Target, the PIN domain from Staphylococcus aureus: MMAIDYNLNNTELPVEKDIFIDNNILIYLFNPNTVNDYGYSNFLSDALEKNCKLYINSQVISEFVNTLCRVSFYEYKNQNSLPPNYDYKREFRNTEYFQTVYQGALQIVSNEILPITTVSTIDLQHITSSLLYNHELLDYNDCIIVSQCLAENIAIVTHDRDIINCSENIEVYHY

Starting design, a 67-residue minibinder: MPLPPKLQLQYRKAMMNLGWFSALYEAAPGEMPPGLRRKTLEFIEENLRRVDAALQDYRDDARRALQ

Backbone model:
Amino acid sequence: MMAIDYNLNNTELPVEKDIFIDNNILIYLFNPNTVNDYGYSNFLSDALEKNCKLYINSQVISEFVNTLCRVSFYEYKNQNSLPPNYDYKREFRNTEYFQTVYQGALQIVSNEILPITTVSTIDLQHITSSLLYNHELLDYNDCIIVSQCLAENIAIVTHDRDIINCSENIEVYHY
Amino acid sequence: MPLPPKLQLQYRKAMMNLGWFSALYEAAPGEMPPGLRRKTLEFIEENLRRVDAALQDYRDDARRALQ
Repeated sequence: MMAIDYNLNNTELPVEKDIFIDNNILIYLFNPNTVNDYGYSNFLSDALEKNCKLYINSQVISEFVNTLCRVSFYEYKNQNSLPPNYDYKREFRNTEYFQTVYQGALQIVSNEILPITTVSTIDLQHITSSLLYNHELLDYNDCIIVSQCLAENIAIVTHDRDIINCSENIEVYHY
Repeated sequence: MPLPPKLQLQYRKAMMNLGWFSALYEAAPGEMPPGLRRKTLEFIEENLRRVDAALQDYRDDARRALQ
């Protein structure tokens, strides 16, 4: 049993398709530091043009905000030549730079992501069942997303090779 | 006339990035080392160029609609 993968370089997005957006896609689309989005901006414009319904959950939003903060921490630390033990929680989070990053990340969520998506809830019962099978490629966060999409019969858009190659019966759009 | 989604998203992305880097540049002057300050300014300049390009695409689209 394998994922049904559709490479967007040679597959057209269906009209009115229900699609869950994985965190790595949110990063490519909405992280201001992204240099190469691998074509996912074209996915987004095409999905909106075709009236596709784009789903997220609280987990992918949490991962998005955390990623922006961690990328900013790494950049701040390297550019300030700070010692390796400069602490994220006790030192970086007390800076005005962190406050600006965090507020900026929340503004991106509220102003850019939420207006074009539908928030769905997580059912932990489905996650437990999915984890009992040999899904060595999927970490816990991937299992949450795959389990939600299976339960709701929703396709996924992701750049994660572990999800693309997983043994669950899901539809996956990718570049 | 409403803009095509591709043009609208292009403009919104550039404006979003410009706002992000501008806020960092303005809010943390004492905490930003010279290297990070210069890099942030380069991103501001790049996204200003992207805004200008997106607006030109809007003008070109409007001209085609009139022909």

All structures were computed, so every effect on binding is a prediction rather than a measurement.

## Mutant 1: L24A

The L24A substitution was predicted to weaken binding sharply. The binder's Leu24 had rested against target Tyr97 and Thr100, and with alanine there the complex could not be modelled reliably. The lone methyl group was probably too short to cover that patch.

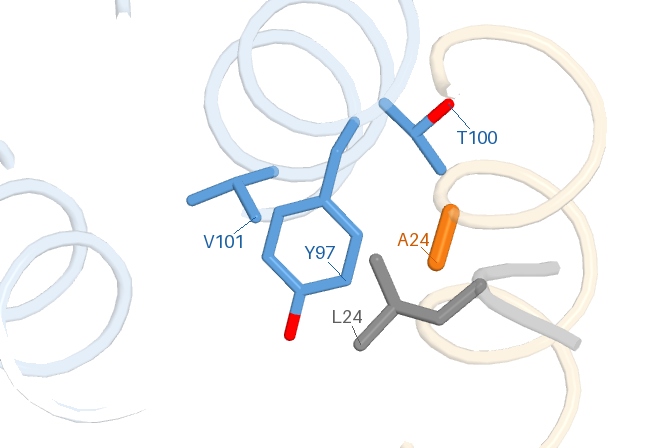
L24A laid onto the earlier pose near target Tyr97, Thr100 and Val101, with the old side chain gray, the new one orange and target residues blue. In every panel, a dashed line is a polar contact in that particular model; the discussion ignores those that don't recur across predictions.

## Mutant 2: K39S

K39S left predicted binding about the same. The binder's Lys39 had formed a salt bridge with target Glu75, whereas serine made no lasting contact, suggesting that this charge pair contributed little overall.

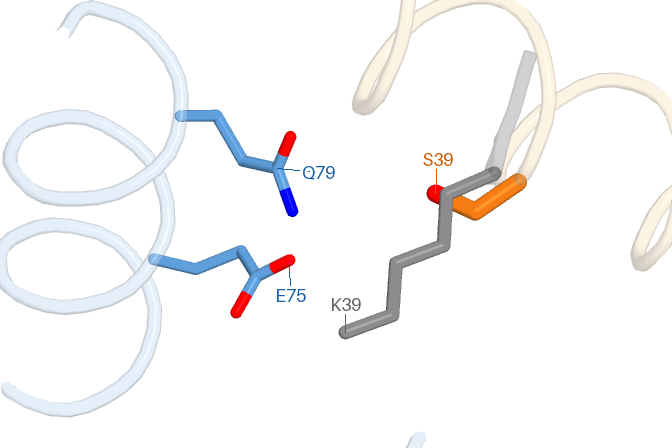
K39S beside target Glu75 and Gln79.

## Mutant 3: F21I and L36F

Together, F21I and L36F were predicted to weaken binding greatly. The binder's Phe21 had lain against target Pro32, and its Leu36 against Gln79 and Tyr97. No trustworthy arrangement emerged for the mutant, so losing one ring and adding another could not be judged separately.

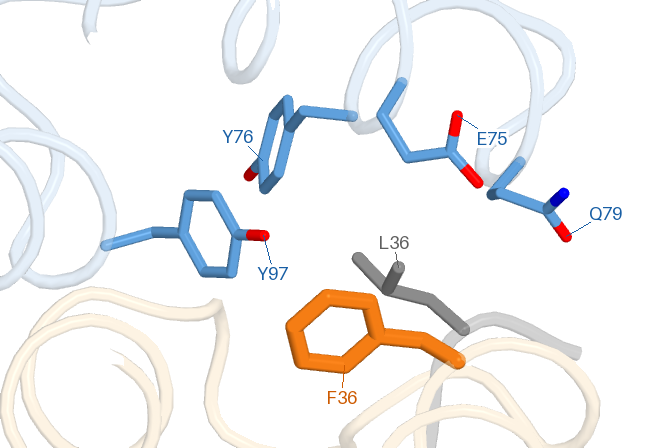
L36F laid onto the earlier pose near target Glu75, Tyr76, Gln79 and Tyr97.

## Mutant 4: F21W and K39S

Pairing F21W with K39S had little effect on predicted binding. Tryptophan kept the contact with target Pro32 and reached Asn33, while serine again gave up the Glu75 salt bridge. Binder position 21 apparently had room for a larger ring but gained nothing from it.

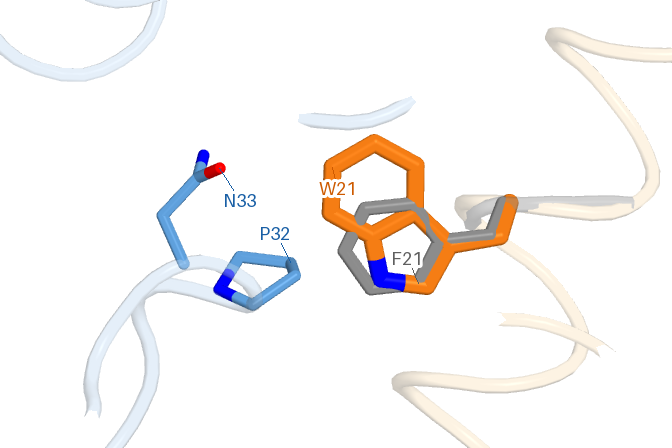
F21W beside target Pro32 and Asn33.

## Mutant 5: L9N and N17P

A large predicted weakening followed L9N and N17P. The binder's Leu9 had touched target Leu44, Ser45 and Leu48; asparagine lost Leu48 but hydrogen-bonded to Ser45 and the Ser41 backbone. Proline kept Asn17's contact with target Pro32, yet lacks the amide hydrogen that helical bonding needs. Either helix strain or lost nonpolar contact could have been responsible.

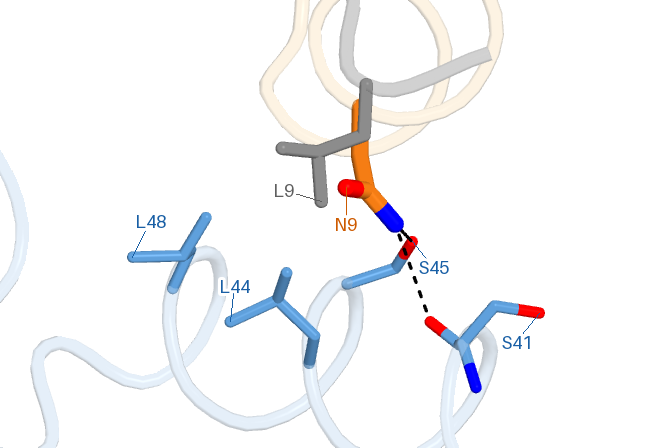
L9N beside target Ser41, Leu44, Ser45 and Leu48.

## Mutant 6: E31F

E31F was predicted to weaken binding severely. From a binder loop, Glu31 had touched target Thr95 and hydrogen-bonded to the backbone of Glu96 and Tyr97. Phenylalanine retained only a contact with Tyr97. A carboxylate suits exposed backbone amides, which a hydrocarbon ring probably left unsatisfied.

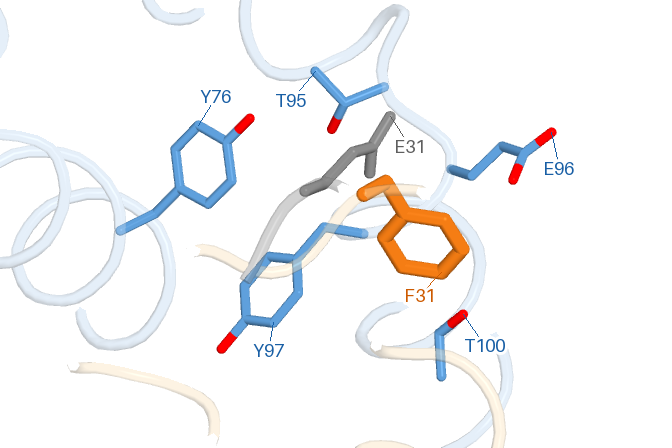
E31F among target Tyr76, Thr95, Glu96, Tyr97 and Thr100.

## Mutant 7: R12Y

With R12Y, predicted binding weakened markedly. The binder's Arg12 had made a salt bridge with target Glu112 and a hydrogen bond to the Asn111 backbone. Tyrosine replaced neither, and the binder's nearby Met16 lost target Phe30 and Ile108. The long, positive side chain seemed to anchor this stretch of helix.

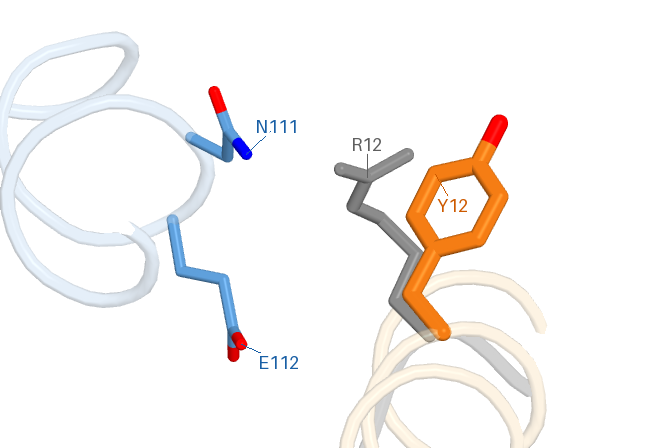
R12Y beside target Asn111 and Glu112.

## Mutant 8: E31H and L36Q

The mutant carrying E31H and L36Q was predicted to bind far more weakly. Histidine lost the glutamate's backbone hydrogen bonds and only grazed target Tyr76 and Asn80. Glutamine kept target Gln79 but lost Tyr97, as did the binder's Met32. This fitted a need for glutamate at position 31, although L36Q may have contributed.

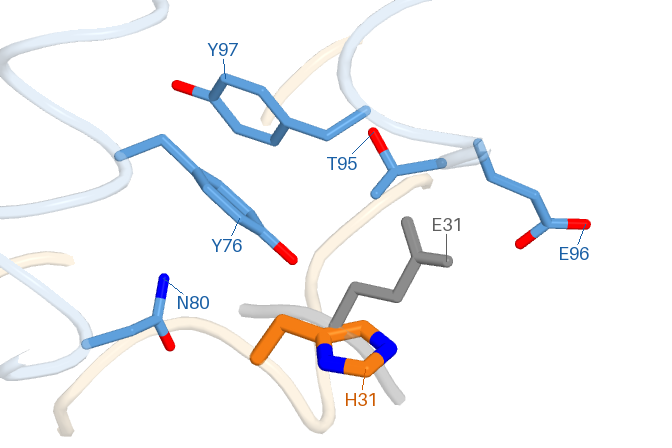
E31H among target Tyr76, Asn80, Thr95, Glu96 and Tyr97.

## Mutant 9: P5V

Predicted binding hardly moved with P5V. Valine kept proline's contacts with target Leu48 and Glu49 and added Ser45, while the binder's Lys6 gained a hydrogen bond to target Asn42. These additions brought no net benefit, and the starting sequence remained the working design.

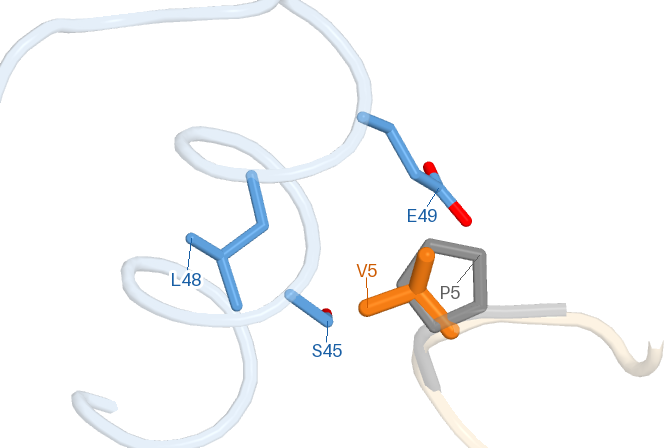
P5V beside target Ser45, Leu48 and Glu49.

## Mutant 10: P5I and F43R

P5I with F43R was predicted to strengthen binding, and both entered the working design. Isoleucine reproduced the contacts seen with valine, including the bond from binder Lys6 to target Asn42. On the binder's second helix, Phe43 had only brushed target Asn33; arginine hydrogen-bonded to it and formed a salt bridge with Glu75. Arginine plausibly suited these polar partners better, but neither substitution was tested alone.

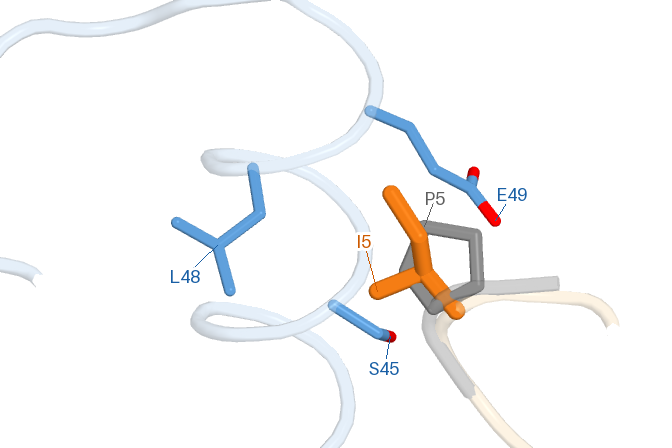
P5I beside target Ser45, Leu48 and Glu49.

## Mutant 11: P33S

P33S strengthened predicted binding and was carried forward. The binder's Pro33 had simply leaned against target Gln79 and Asn80. Serine hydrogen-bonded to the Gln79 backbone and to Asn80, and the binder's Glu31 gained a Tyr76 contact and a backbone hydrogen bond to Asn80. Serine's hydroxyl and free backbone amide, both absent from proline, probably helped the loop settle against this polar helix end.

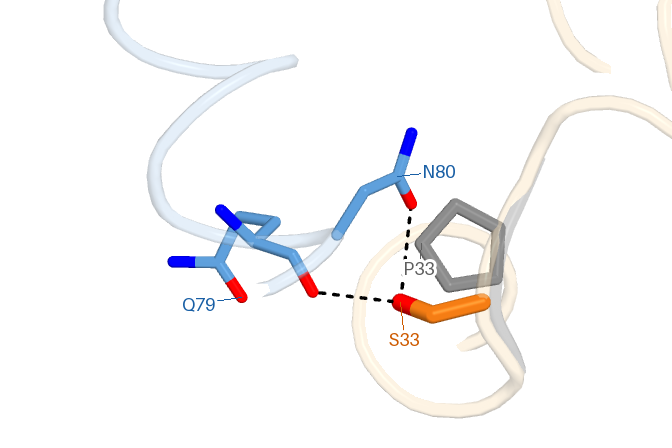
P33S beside target Gln79 and Asn80.

## Mutant 12: K13R and W20F

K13R and W20F made no clear difference to predicted binding and were not kept. Arginine preserved lysine's hydrogen bond to the target's Leu29 backbone and added one to that of Tyr28. Phenylalanine retained target Pro32, Leu68, Val101 and Gly104 but lost Ala105 and Ile108. The smaller ring may have sufficed, or arginine may have compensated.

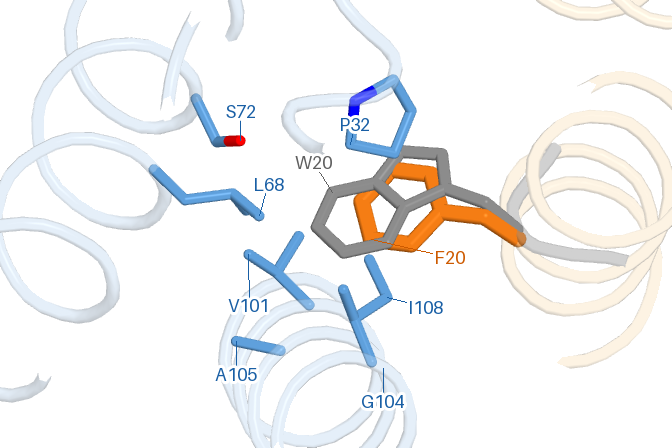
W20F among target Pro32, Leu68, Ser72, Val101, Gly104, Ala105 and Ile108.

## Mutant 13: A23H and K39T

Combining A23H and K39T was predicted to weaken binding. Histidine hydrogen-bonded to the backbone of target Thr100, a residue alanine had scarcely reached. Threonine replaced a lysine whose contacts were by then marginal. Meanwhile, the binder's Glu31 lost target Tyr76 and Asn80 and approached the like-charged Glu96, hinting that the loop had shifted.

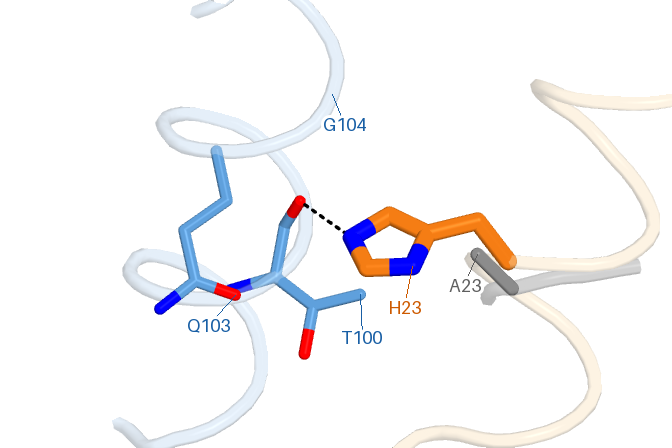
A23H beside target Thr100, Gln103 and Gly104.

## Mutant 14: L9R and G35S

Predicted binding held steady with L9R and G35S, so neither was adopted. Arginine kept target Leu48 but lost Leu44 and Ser45, while serine turned glycine's slight contact with target Gln79 into a hydrogen bond. Arginine's long hydrocarbon stem may have partly stood in for leucine, or the two effects may have cancelled.

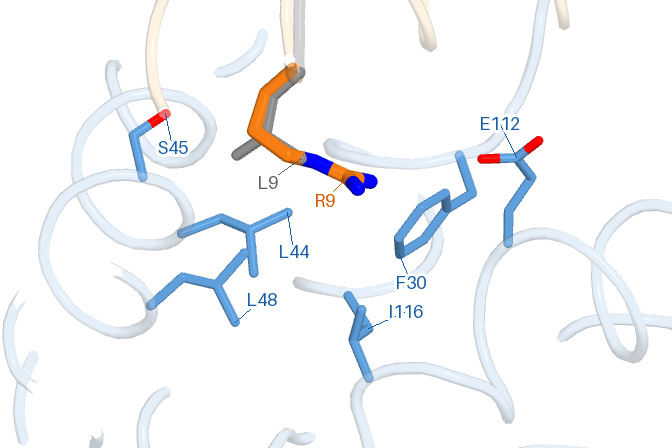
L9R among target Phe30, Leu44, Ser45, Leu48, Glu112 and Ile116.

## Mutant 15: A23Y

A23Y weakened predicted binding. Tyrosine reached beyond alanine to cover target Thr100, Gln103 and Gly104, but the binder's Glu31 again lost target Tyr76 and Asn80, and its Phe21 lost Asn33. As the same losses had accompanied histidine, bulk at position 23 probably nudged the binder away from better contacts.

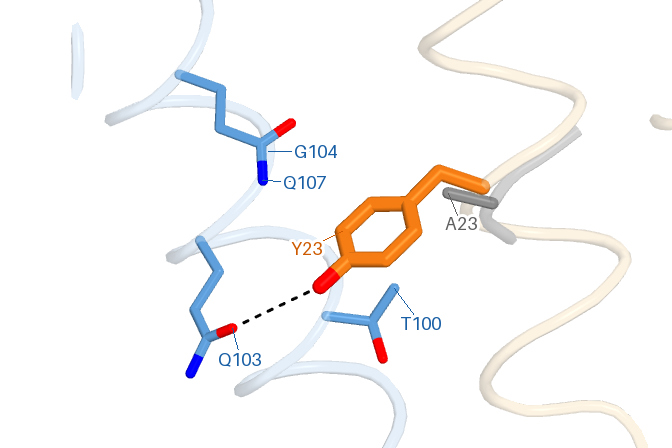
A23Y beside target Thr100, Gln103, Gly104 and Gln107.

## Mutant 16: Q10R

Q10R was essentially neutral for predicted binding and was not retained. Neither glutamine nor arginine at this binder position engaged the target consistently, so the added charge apparently had no partner.

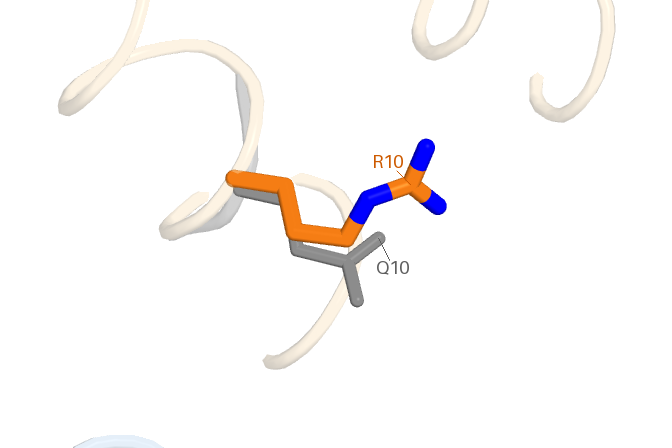
Q10R, with no target residue close enough to be drawn.

## What this target favors

The best design was mutant 11, carrying P5I, P33S and F43R, and it was predicted to bind far more strongly than the start.

Final sequence: MPLPIKLQLQYRKAMMNLGWFSALYEAAPGEMSPGLRRKTLERIEENLRRVDAALQDYRDDARRALQ

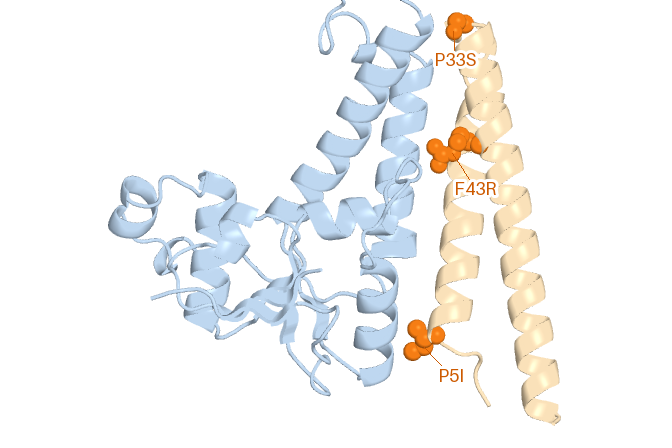
The whole final complex, with the target pale blue, the binder pale orange and side chains that differ from the start as orange spheres.

On the binder's first helix, the predictions favored a substantial nonpolar side chain, Leu24, against target Tyr97 and Thr100, and a positive Arg12 opposite Glu112. Aromatic rings at binder positions 20 and 21 lay around target Pro32, with some latitude in size. Binder Ile5, Leu9 and Met16 extended the nonpolar face, although positions 5 and 9 accepted alternatives.

In the loop, the predictions favored hydrogen bonding: binder Glu31 to the target's Glu96 and Tyr97 backbone, and Ser33 to Gln79 and Asn80. On the second helix, Leu36 lay against target Tyr97 and Arg43 bonded to Asn33, though the latter's Glu75 salt bridge was absent from the final model. Binder Lys39 appeared dispensable.

The predictions disfavored trimming the binder's Leu24 to alanine, putting rings in place of Arg12 or Glu31, and adding bulk at Ala23. Proline within the first helix and replacements for Leu36 were also suspect, but appeared only in paired substitutions.